A glutamate on a helix of the target, a glutaredoxin from Bacillota, lies cradled in the second heavy-chain loop of the starting antibody Fv. Further along the helix are small alanine side chains, and beyond them a loop bearing a leucine and a phenylalanine.

The target sequence is: MKFYGTMVCPDCVKAREALNAAGVLFDYVDITVSTANMKEFLYLRDTHREFDAVKKAGAIGVPCFLQEDGSVVLDPQTLLEAAQQ

The starting design is: VH: DVQLVESGGGLVQPGGSRKLSCAASGFTFSRYDMHWVRQAPEKGLEWVAYISSLGTYTYYADTVKGRFTISRDNPKNTLFLQMTSLRSEDTAMYYCARDGEFSKHNAHAMDVWGAGTTVTVSS VL: DIQLTQSPASLAVSLGQRVTISCRASESLAKSKKNGLQWYQQKPGQPPKLLIYAAKNLESGVPARFSGSGSGTDFSLNIHPVEEDDIAMYFCQQTANIPFTFGGGTKLEIK

Modelled complex:
Amino acid sequence: MKFYGTMVCPDCVKAREALNAAGVLFDYVDITVSTANMKEFLYLRDTHREFDAVKKAGAIGVPCFLQEDGSVVLDPQTLLEAAQQ
Amino acid sequence: DVQLVESGGGLVQPGGSRKLSCAASGFTFSRYDMHWVRQAPEKGLEWVAYISSLGTYTYYADTVKGRFTISRDNPKNTLFLQMTSLRSEDTAMYYCARDGEFSKHNAHAMDVWGAGTTVTVSS
Amino acid sequence: DIQLTQSPASLAVSLGQRVTISCRASESLAKSKKNGLQWYQQKPGQPPKLLIYAAKNLESGVPARFSGSGSGTDFSLNIHPVEEDDIAMYFCQQTANIPFTFGGGTKLEIK
């Protein structure tokens, strides 16, 4: 699972804390450290309907989680509930 | 240099209370989960407690649950262990340890340890 | 609670030989294809030092003569060649389930 975000975003910091405490594995992709990482995130943001409400609200859409099956999750609670069996 | 320094140990009577401190330096303390681990004289290691990086999540060994409280003050780079209702079996060297987190595959591997502080519970 | 059984409890070997320390878990440690099993070294009068994390990953600054192997319930720490600096206690630790638990330790001595 890939975790797209930035640690200047409080929701990203909280998501990392919760996922670490629950032992959930992820590859962290900091969207602010390279244009390659930013382009990966923007591709998801431009091609997935999960971002429609986020775009309308003028928000960035982080944290964003790309699962191995290609699905996108924007709410870390969904991942935490899945980790509970 | 990354460093953890425990303090607050000493002699205490059974049923007494003690608060341990662990001062962190050389790394961004608020980014790391933390543990307390104890070791009785000439015995093995026993994990005592865990606290997440912002303090939201805590876990305890059954042997200390309800008696010990782990906490942290991130602005002061300090980890705490509040111990109450102390028993003779709580006599040990107490270590604070940093969880390696993502850099250690979220395996909860303890990659930095302090030198420890001794708590002796004796009547 | 997951119990960890280390063997042997102690051993003495000659410099340059190979040492294998075993750690067996009472139930599988494999979660999400990752084994939550660590190895620590503790020299007399010192805190534990991380050697191996997640069964087989060498901690930065640890000599390559240390290695970890195993999965599921059976794990090993290997030291080859053994040096005088390796006189210590060795502990395995599981972090697959709360409470986290340690093995009973293995004392390594040089003949």

Antibody residues are marked HC (heavy chain) or LC (light chain) and numbered sequentially along each chain; unmarked residues belong to the target. All structures and binding effects described here are computed predictions, not experimental observations.

Initially, HC Ser52, HC Thr56 and the CDR-H2 backbone hydrogen-bond to Glu17, while HC Tyr50, HC Tyr57 and HC Tyr59 gather around Ala21. In CDR-H3, HC Phe102 rests against Phe26 and Tyr28, and in CDR-L1, LC Lys34 meets Leu25. Each mutant is compared with the reference, the best design up to that point.

The first mutant, HC R31N, scores level with the starting design. Arginine and asparagine at this CDR-H1 position both merely graze Arg16, so there appears to be little to gain or lose. The swap is not kept.

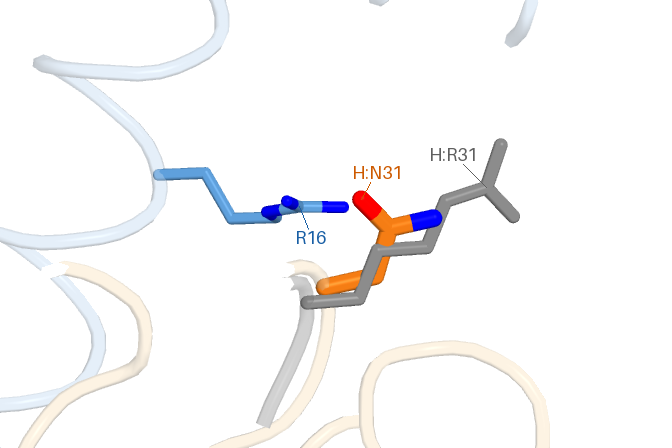
HC R31N beside Arg16, with the old side chain in gray, the new one in orange and the target in blue. Each close-up shows one of several predicted models, with close polar atoms joined by dashes; a bond that most other predictions lack is treated as absent in the text.

With HC Y57L, predicted affinity decreases sharply. The CDR-H2 tyrosine lies across Glu17, Ala18 and Ala21, whereas the leucine mutant cannot be placed reliably on the target. Alanines leave a shallow helical surface, which a broad, flat ring probably covers better than a branched side chain.

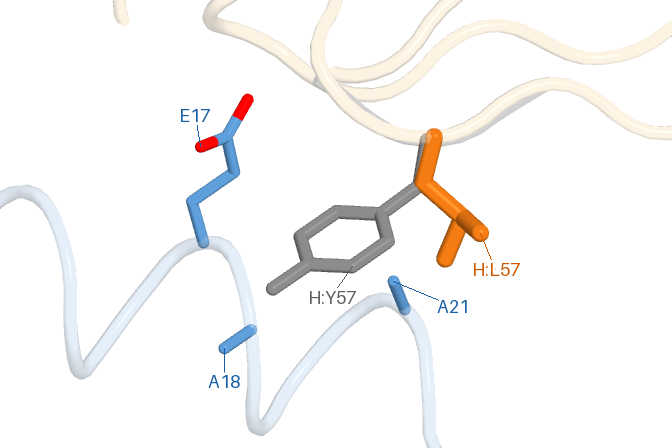
HC Y57L overlaid on the reference pose, with Glu17, Ala18 and Ala21.

HC K104N brings a predicted gain and becomes the reference. The CDR-H3 lysine has no stable contact, and the asparagine only brushes Asp27. So marginal a contact does not explain the improvement.

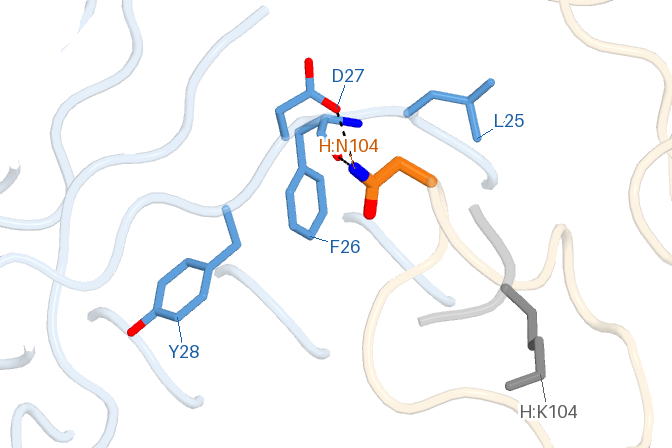
HC K104N near Leu25, Phe26, Asp27 and Tyr28, with the earlier binder overlaid on the new pose.

When HC S53L/T56K is combined with LC G36L, the modelled interface improves, and all three swaps are carried forward. HC Ser53 only skirts Arg16 and Glu17, while the leucine packs against Glu17. HC Lys56 gives up the threonine's side-chain hydrogen bond to Glu17 but keeps the backbone one. LC Leu36 reaches Leu25, where glycine offers no lasting contact. Elsewhere, HC Asn106 now lies against Phe26 and bonds to its backbone, and HC His108 settles against Asn20. Added nonpolar packing plausibly helps, although no single swap can be credited.

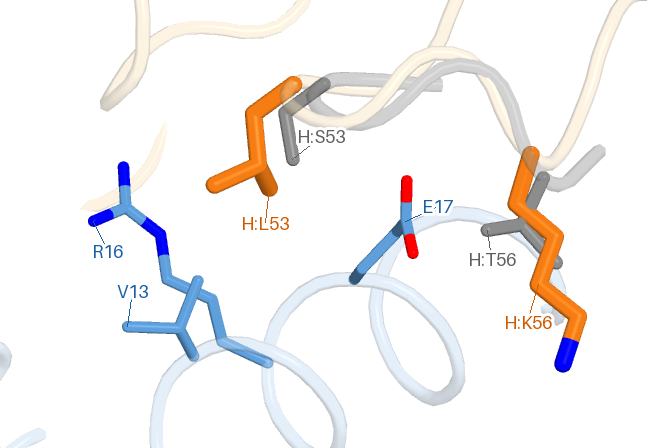
HC S53L/T56K with Val13, Arg16 and Glu17.

The HC K56I mutant scores below this new reference. Isoleucine presses against Glu17, but the backbone hydrogen bond to that residue disappears. Losing this bond, or the positive charge near the carboxylate, may cost more than the packing returns.

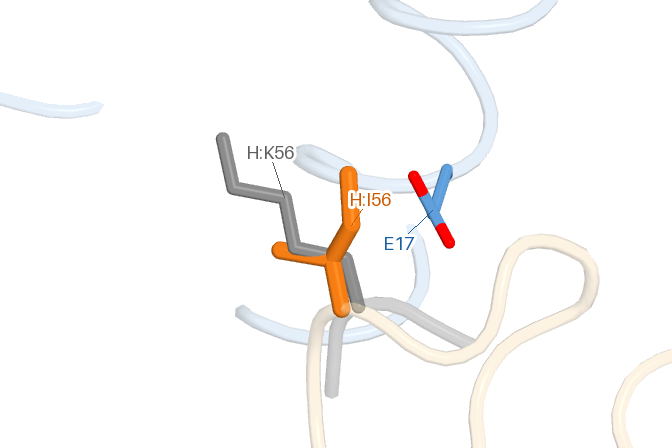
HC K56I next to Glu17.

Pairing HC Y57R with LC K33H produces a large predicted loss. In the reference, HC Tyr57 covers Glu17, Ala18 and Ala21, and LC Lys33 scarcely reaches Glu68; the mutant has no dependable pose from which to read contacts. The tyrosine swap is the likelier cause, given the result with leucine, but the histidine may contribute.

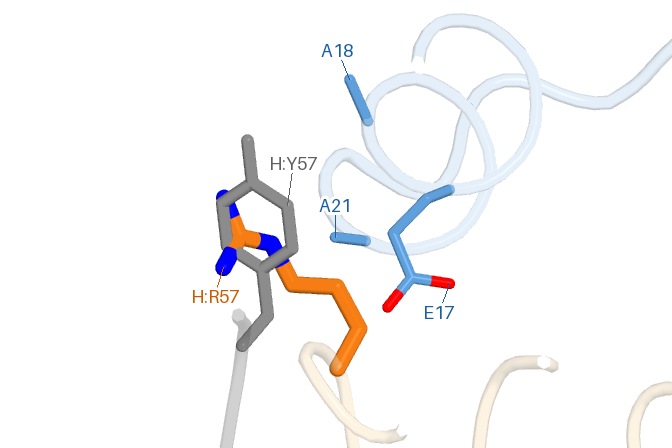
HC Y57R with Glu17, Ala18 and Ala21.

For HC K56R with LC S32R, predicted affinity is essentially unchanged, and the reference stands. HC Arg56 retains the backbone bond to Glu17, adds a salt bridge to it, bonds to the Lys14 backbone and packs against both residues. LC Arg32 contacts Leu25 as the serine does. The extra contacts bring no net benefit, perhaps because ordering and desolvating a flexible, charged side chain offsets them.

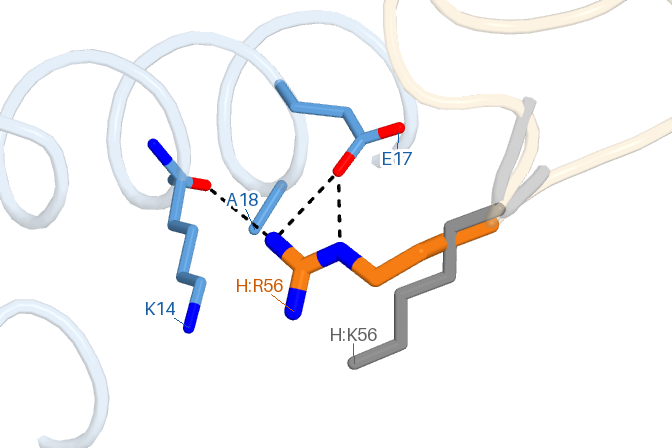
HC K56R with Lys14, Glu17 and Ala18.

The modelled interface deteriorates with HC D33T and LC S32K. HC Asp33 lightly touches Asn20 and LC Ser32 sits against Leu25, but neither replacement holds a contact. Neighbouring LC Lys31 also loses its hydrogen bond to the Gly23 backbone and its packing with Leu25. This suggests a disturbed CDR-L1, although arginine at LC position 32 keeps its contact, so size and charge alone are a poor explanation and the HC swap may matter too.

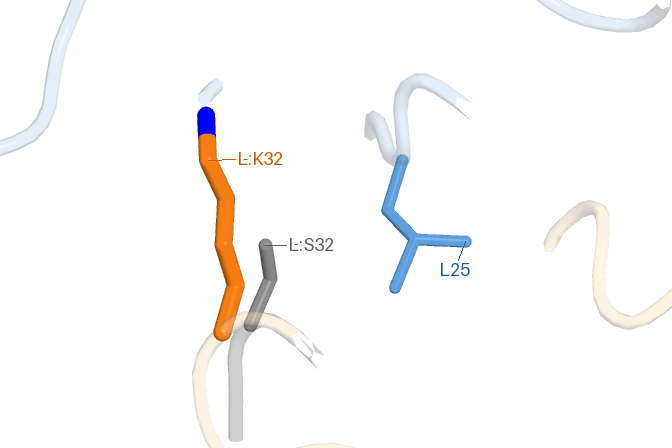
LC S32K and Leu25.

HC Y32H/H105G scores above the reference and replaces it. Neither tyrosine nor histidine at HC position 32 engages the target steadily, and HC position 105 exchanges a faint contact with Phe26 for an equally faint one with Leu25. The contacts leave the gain unexplained. Glycine might let CDR-H3 adopt a more favourable conformation, but its effect is not separated from that of the CDR-H1 swap.

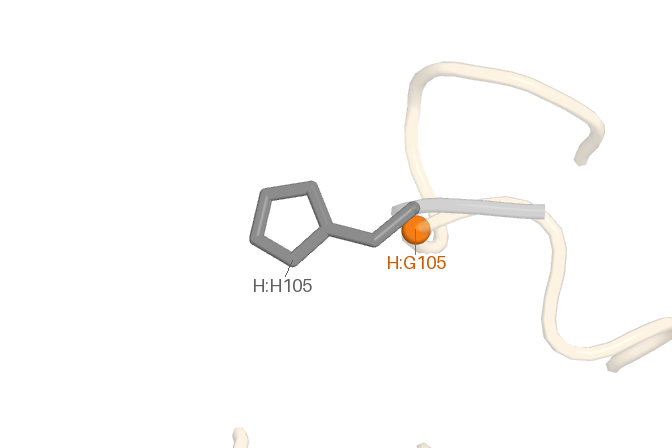
HC H105G, with no target residue near enough to be drawn.

Combining HC R31M/E101D with LC K34I gives no appreciable predicted change, and none of the swaps is kept. In the current reference, HC Arg31 hydrogen-bonds to the Met7 backbone; methionine packs against Met7 instead and preserves the bond from its own backbone to Arg16. HC Glu101 lies along Arg16 and forms a salt bridge that the shorter aspartate does not make. LC Ile34 maintains the lysine's contact with Leu25, while LC Lys31 loses its own and LC Lys33 loses a salt bridge to Glu68. Either these interactions are worth little, or the new nonpolar side chains compensate.

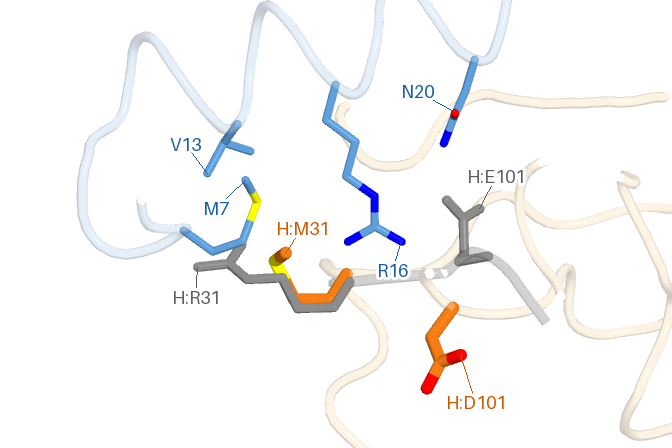
HC R31M/E101D with Met7, Val13, Arg16 and Asn20.

A large predicted loss follows HC S52H/F102I with LC L36S. In the reference, HC Ser52 hydrogen-bonds to Glu17, HC Phe102 nestles among Arg16, Phe26 and Tyr28, and LC Leu36 meets Leu25. The mutant's placement is uncertain. Histidine may crowd the glutamate, isoleucine may fill the aromatic site poorly, and serine offers less nonpolar surface, but these effects cannot be disentangled.

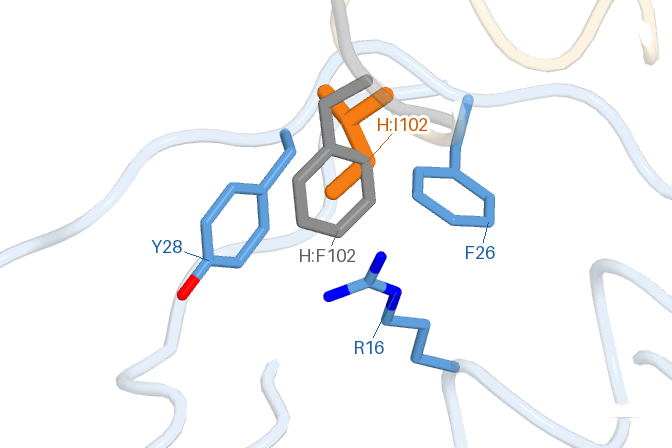
HC F102I overlaid on the reference pose, with Arg16, Phe26 and Tyr28.

The HC R31K/L54I/Y59F mutant scores far below the reference. HC Lys31 keeps the backbone bond to Arg16 but loses the bond to Met7. HC Ile54 reproduces the leucine's contacts with Val13 and Glu17. HC Phe59 still rests on Ala21 but lacks the hydroxyl that bonds to its backbone. Since the earlier methionine mutant loses the Met7 bond without a net penalty, suspicion falls on the missing hydroxyl, or on a subtler effect of isoleucine's branching on the loop.

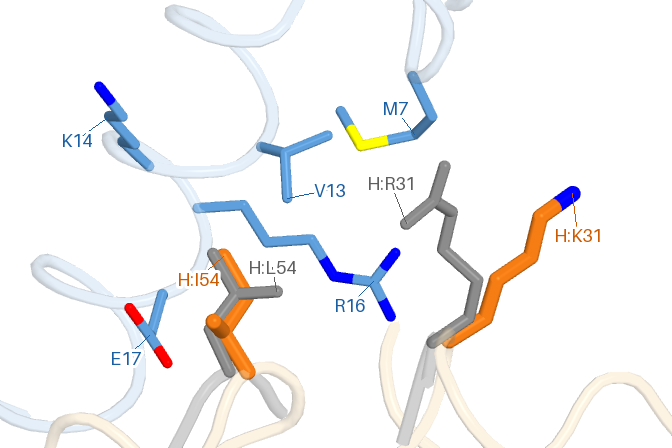
HC R31K/L54I with Met7, Val13, Lys14, Arg16 and Glu17.

With HC Y57M and LC L36I, predicted affinity decreases steeply. The swaps replace the ring over Glu17, Ala18 and Ala21 and the leucine against Leu25, and no trustworthy pose emerges. The LC swap may share the blame, but methionine, like leucine and arginine, seems unable to stand in for HC Tyr57.

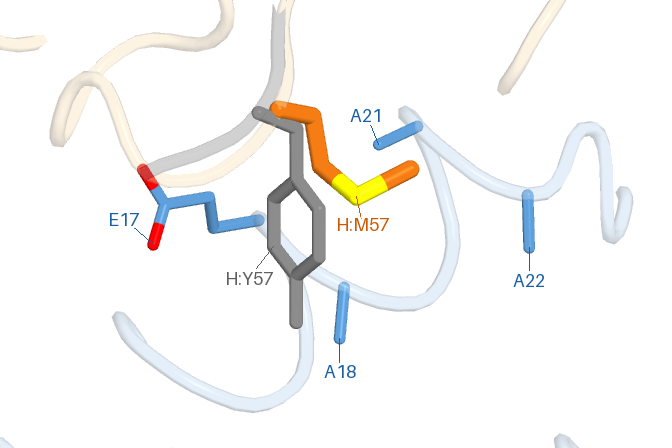
HC Y57M overlaid on the reference pose, with Glu17, Ala18, Ala21 and Ala22.

HC L53S/K56S leads to a predicted loss. HC Leu53 packs against Arg16 and Glu17, which serine only grazes. HC Ser56 keeps the backbone bond to Glu17 and adds one from its side chain, much as the original threonine does. That bond apparently fails to make up for the lost packing, the lost positive charge, or both.

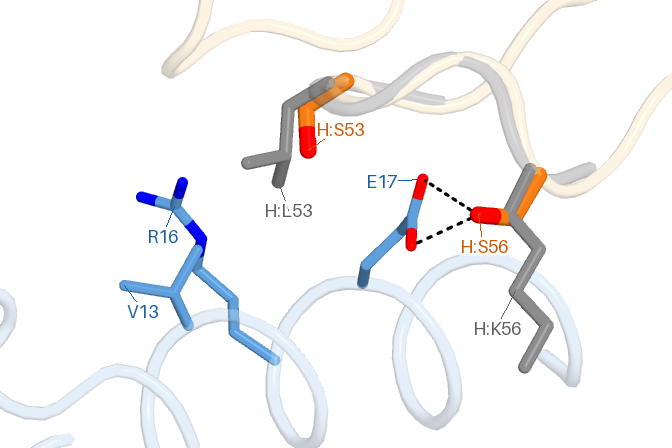
HC L53S/K56S with Val13, Arg16 and Glu17.

LC A30L scores about the same as the reference and is not adopted. Neither alanine nor leucine at this CDR-L1 position makes a persistent contact, so the added hydrophobic surface presumably has nothing to act on.

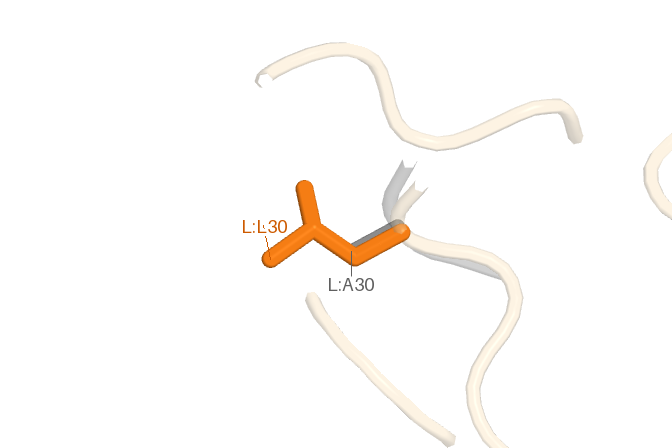
LC A30L, with no target residue close enough to be shown.

The best design overall carries HC Y32H/S53L/T56K/K104N/H105G and LC G36L. It scores far above the starting design, and its interface is predicted with confidence.

Its sequence is: VH: DVQLVESGGGLVQPGGSRKLSCAASGFTFSRHDMHWVRQAPEKGLEWVAYISLLGKYTYYADTVKGRFTISRDNPKNTLFLQMTSLRSEDTAMYYCARDGEFSNGNAHAMDVWGAGTTVTVSS VL: DIQLTQSPASLAVSLGQRVTISCRASESLAKSKKNLLQWYQQKPGQPPKLLIYAAKNLESGVPARFSGSGSGTDFSLNIHPVEEDDIAMYFCQQTANIPFTFGGGTKLEIK

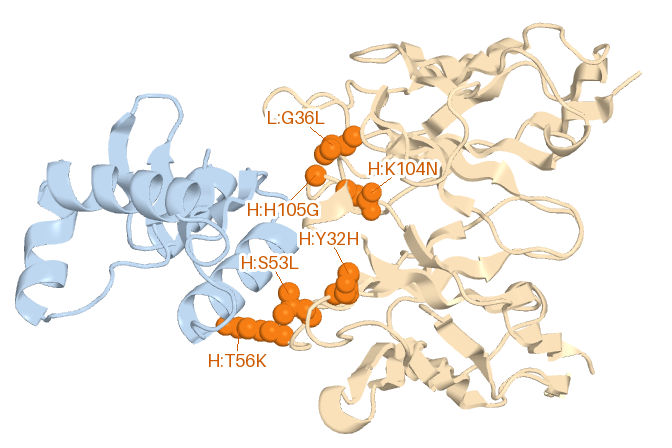
The whole final complex, with the target in pale blue, the binder in pale orange and the side chains that differ from the start as orange spheres.

The predictions favour a binder that encloses Glu17 and covers the adjacent alanines with tyrosines. The clearest preference is for HC Tyr57, accompanied by HC Tyr50 and by HC Tyr59, whose hydroxyl reaches the Ala21 backbone. Around Glu17, the favoured arrangement has a small hydrogen-bonding residue at HC 52, leucines at HC 53 and 54, and lysine or arginine at HC 56 with its backbone bond intact. Across the site, HC Phe102 supplies a ring for Arg16, Phe26 and Tyr28, HC Asn106 and HC His108 bond to the target backbone, and LC Leu36 joins its CDR-L1 neighbours around Leu25. Asparagine at HC 104, and the pair HC His32 and HC Gly105, are favoured despite little direct contact.

The changes to avoid are nonaromatic replacements for HC Tyr57 and isoleucine at HC 56. On the weaker evidence of combined swaps, the predictions also discourage removing the HC Tyr59 hydroxyl or the HC Phe102 ring, enlarging HC Ser52, and loosening the packing around Leu25. Extra salt bridges, and hydrophobic bulk that does not reach the target, offer no evident predicted gain.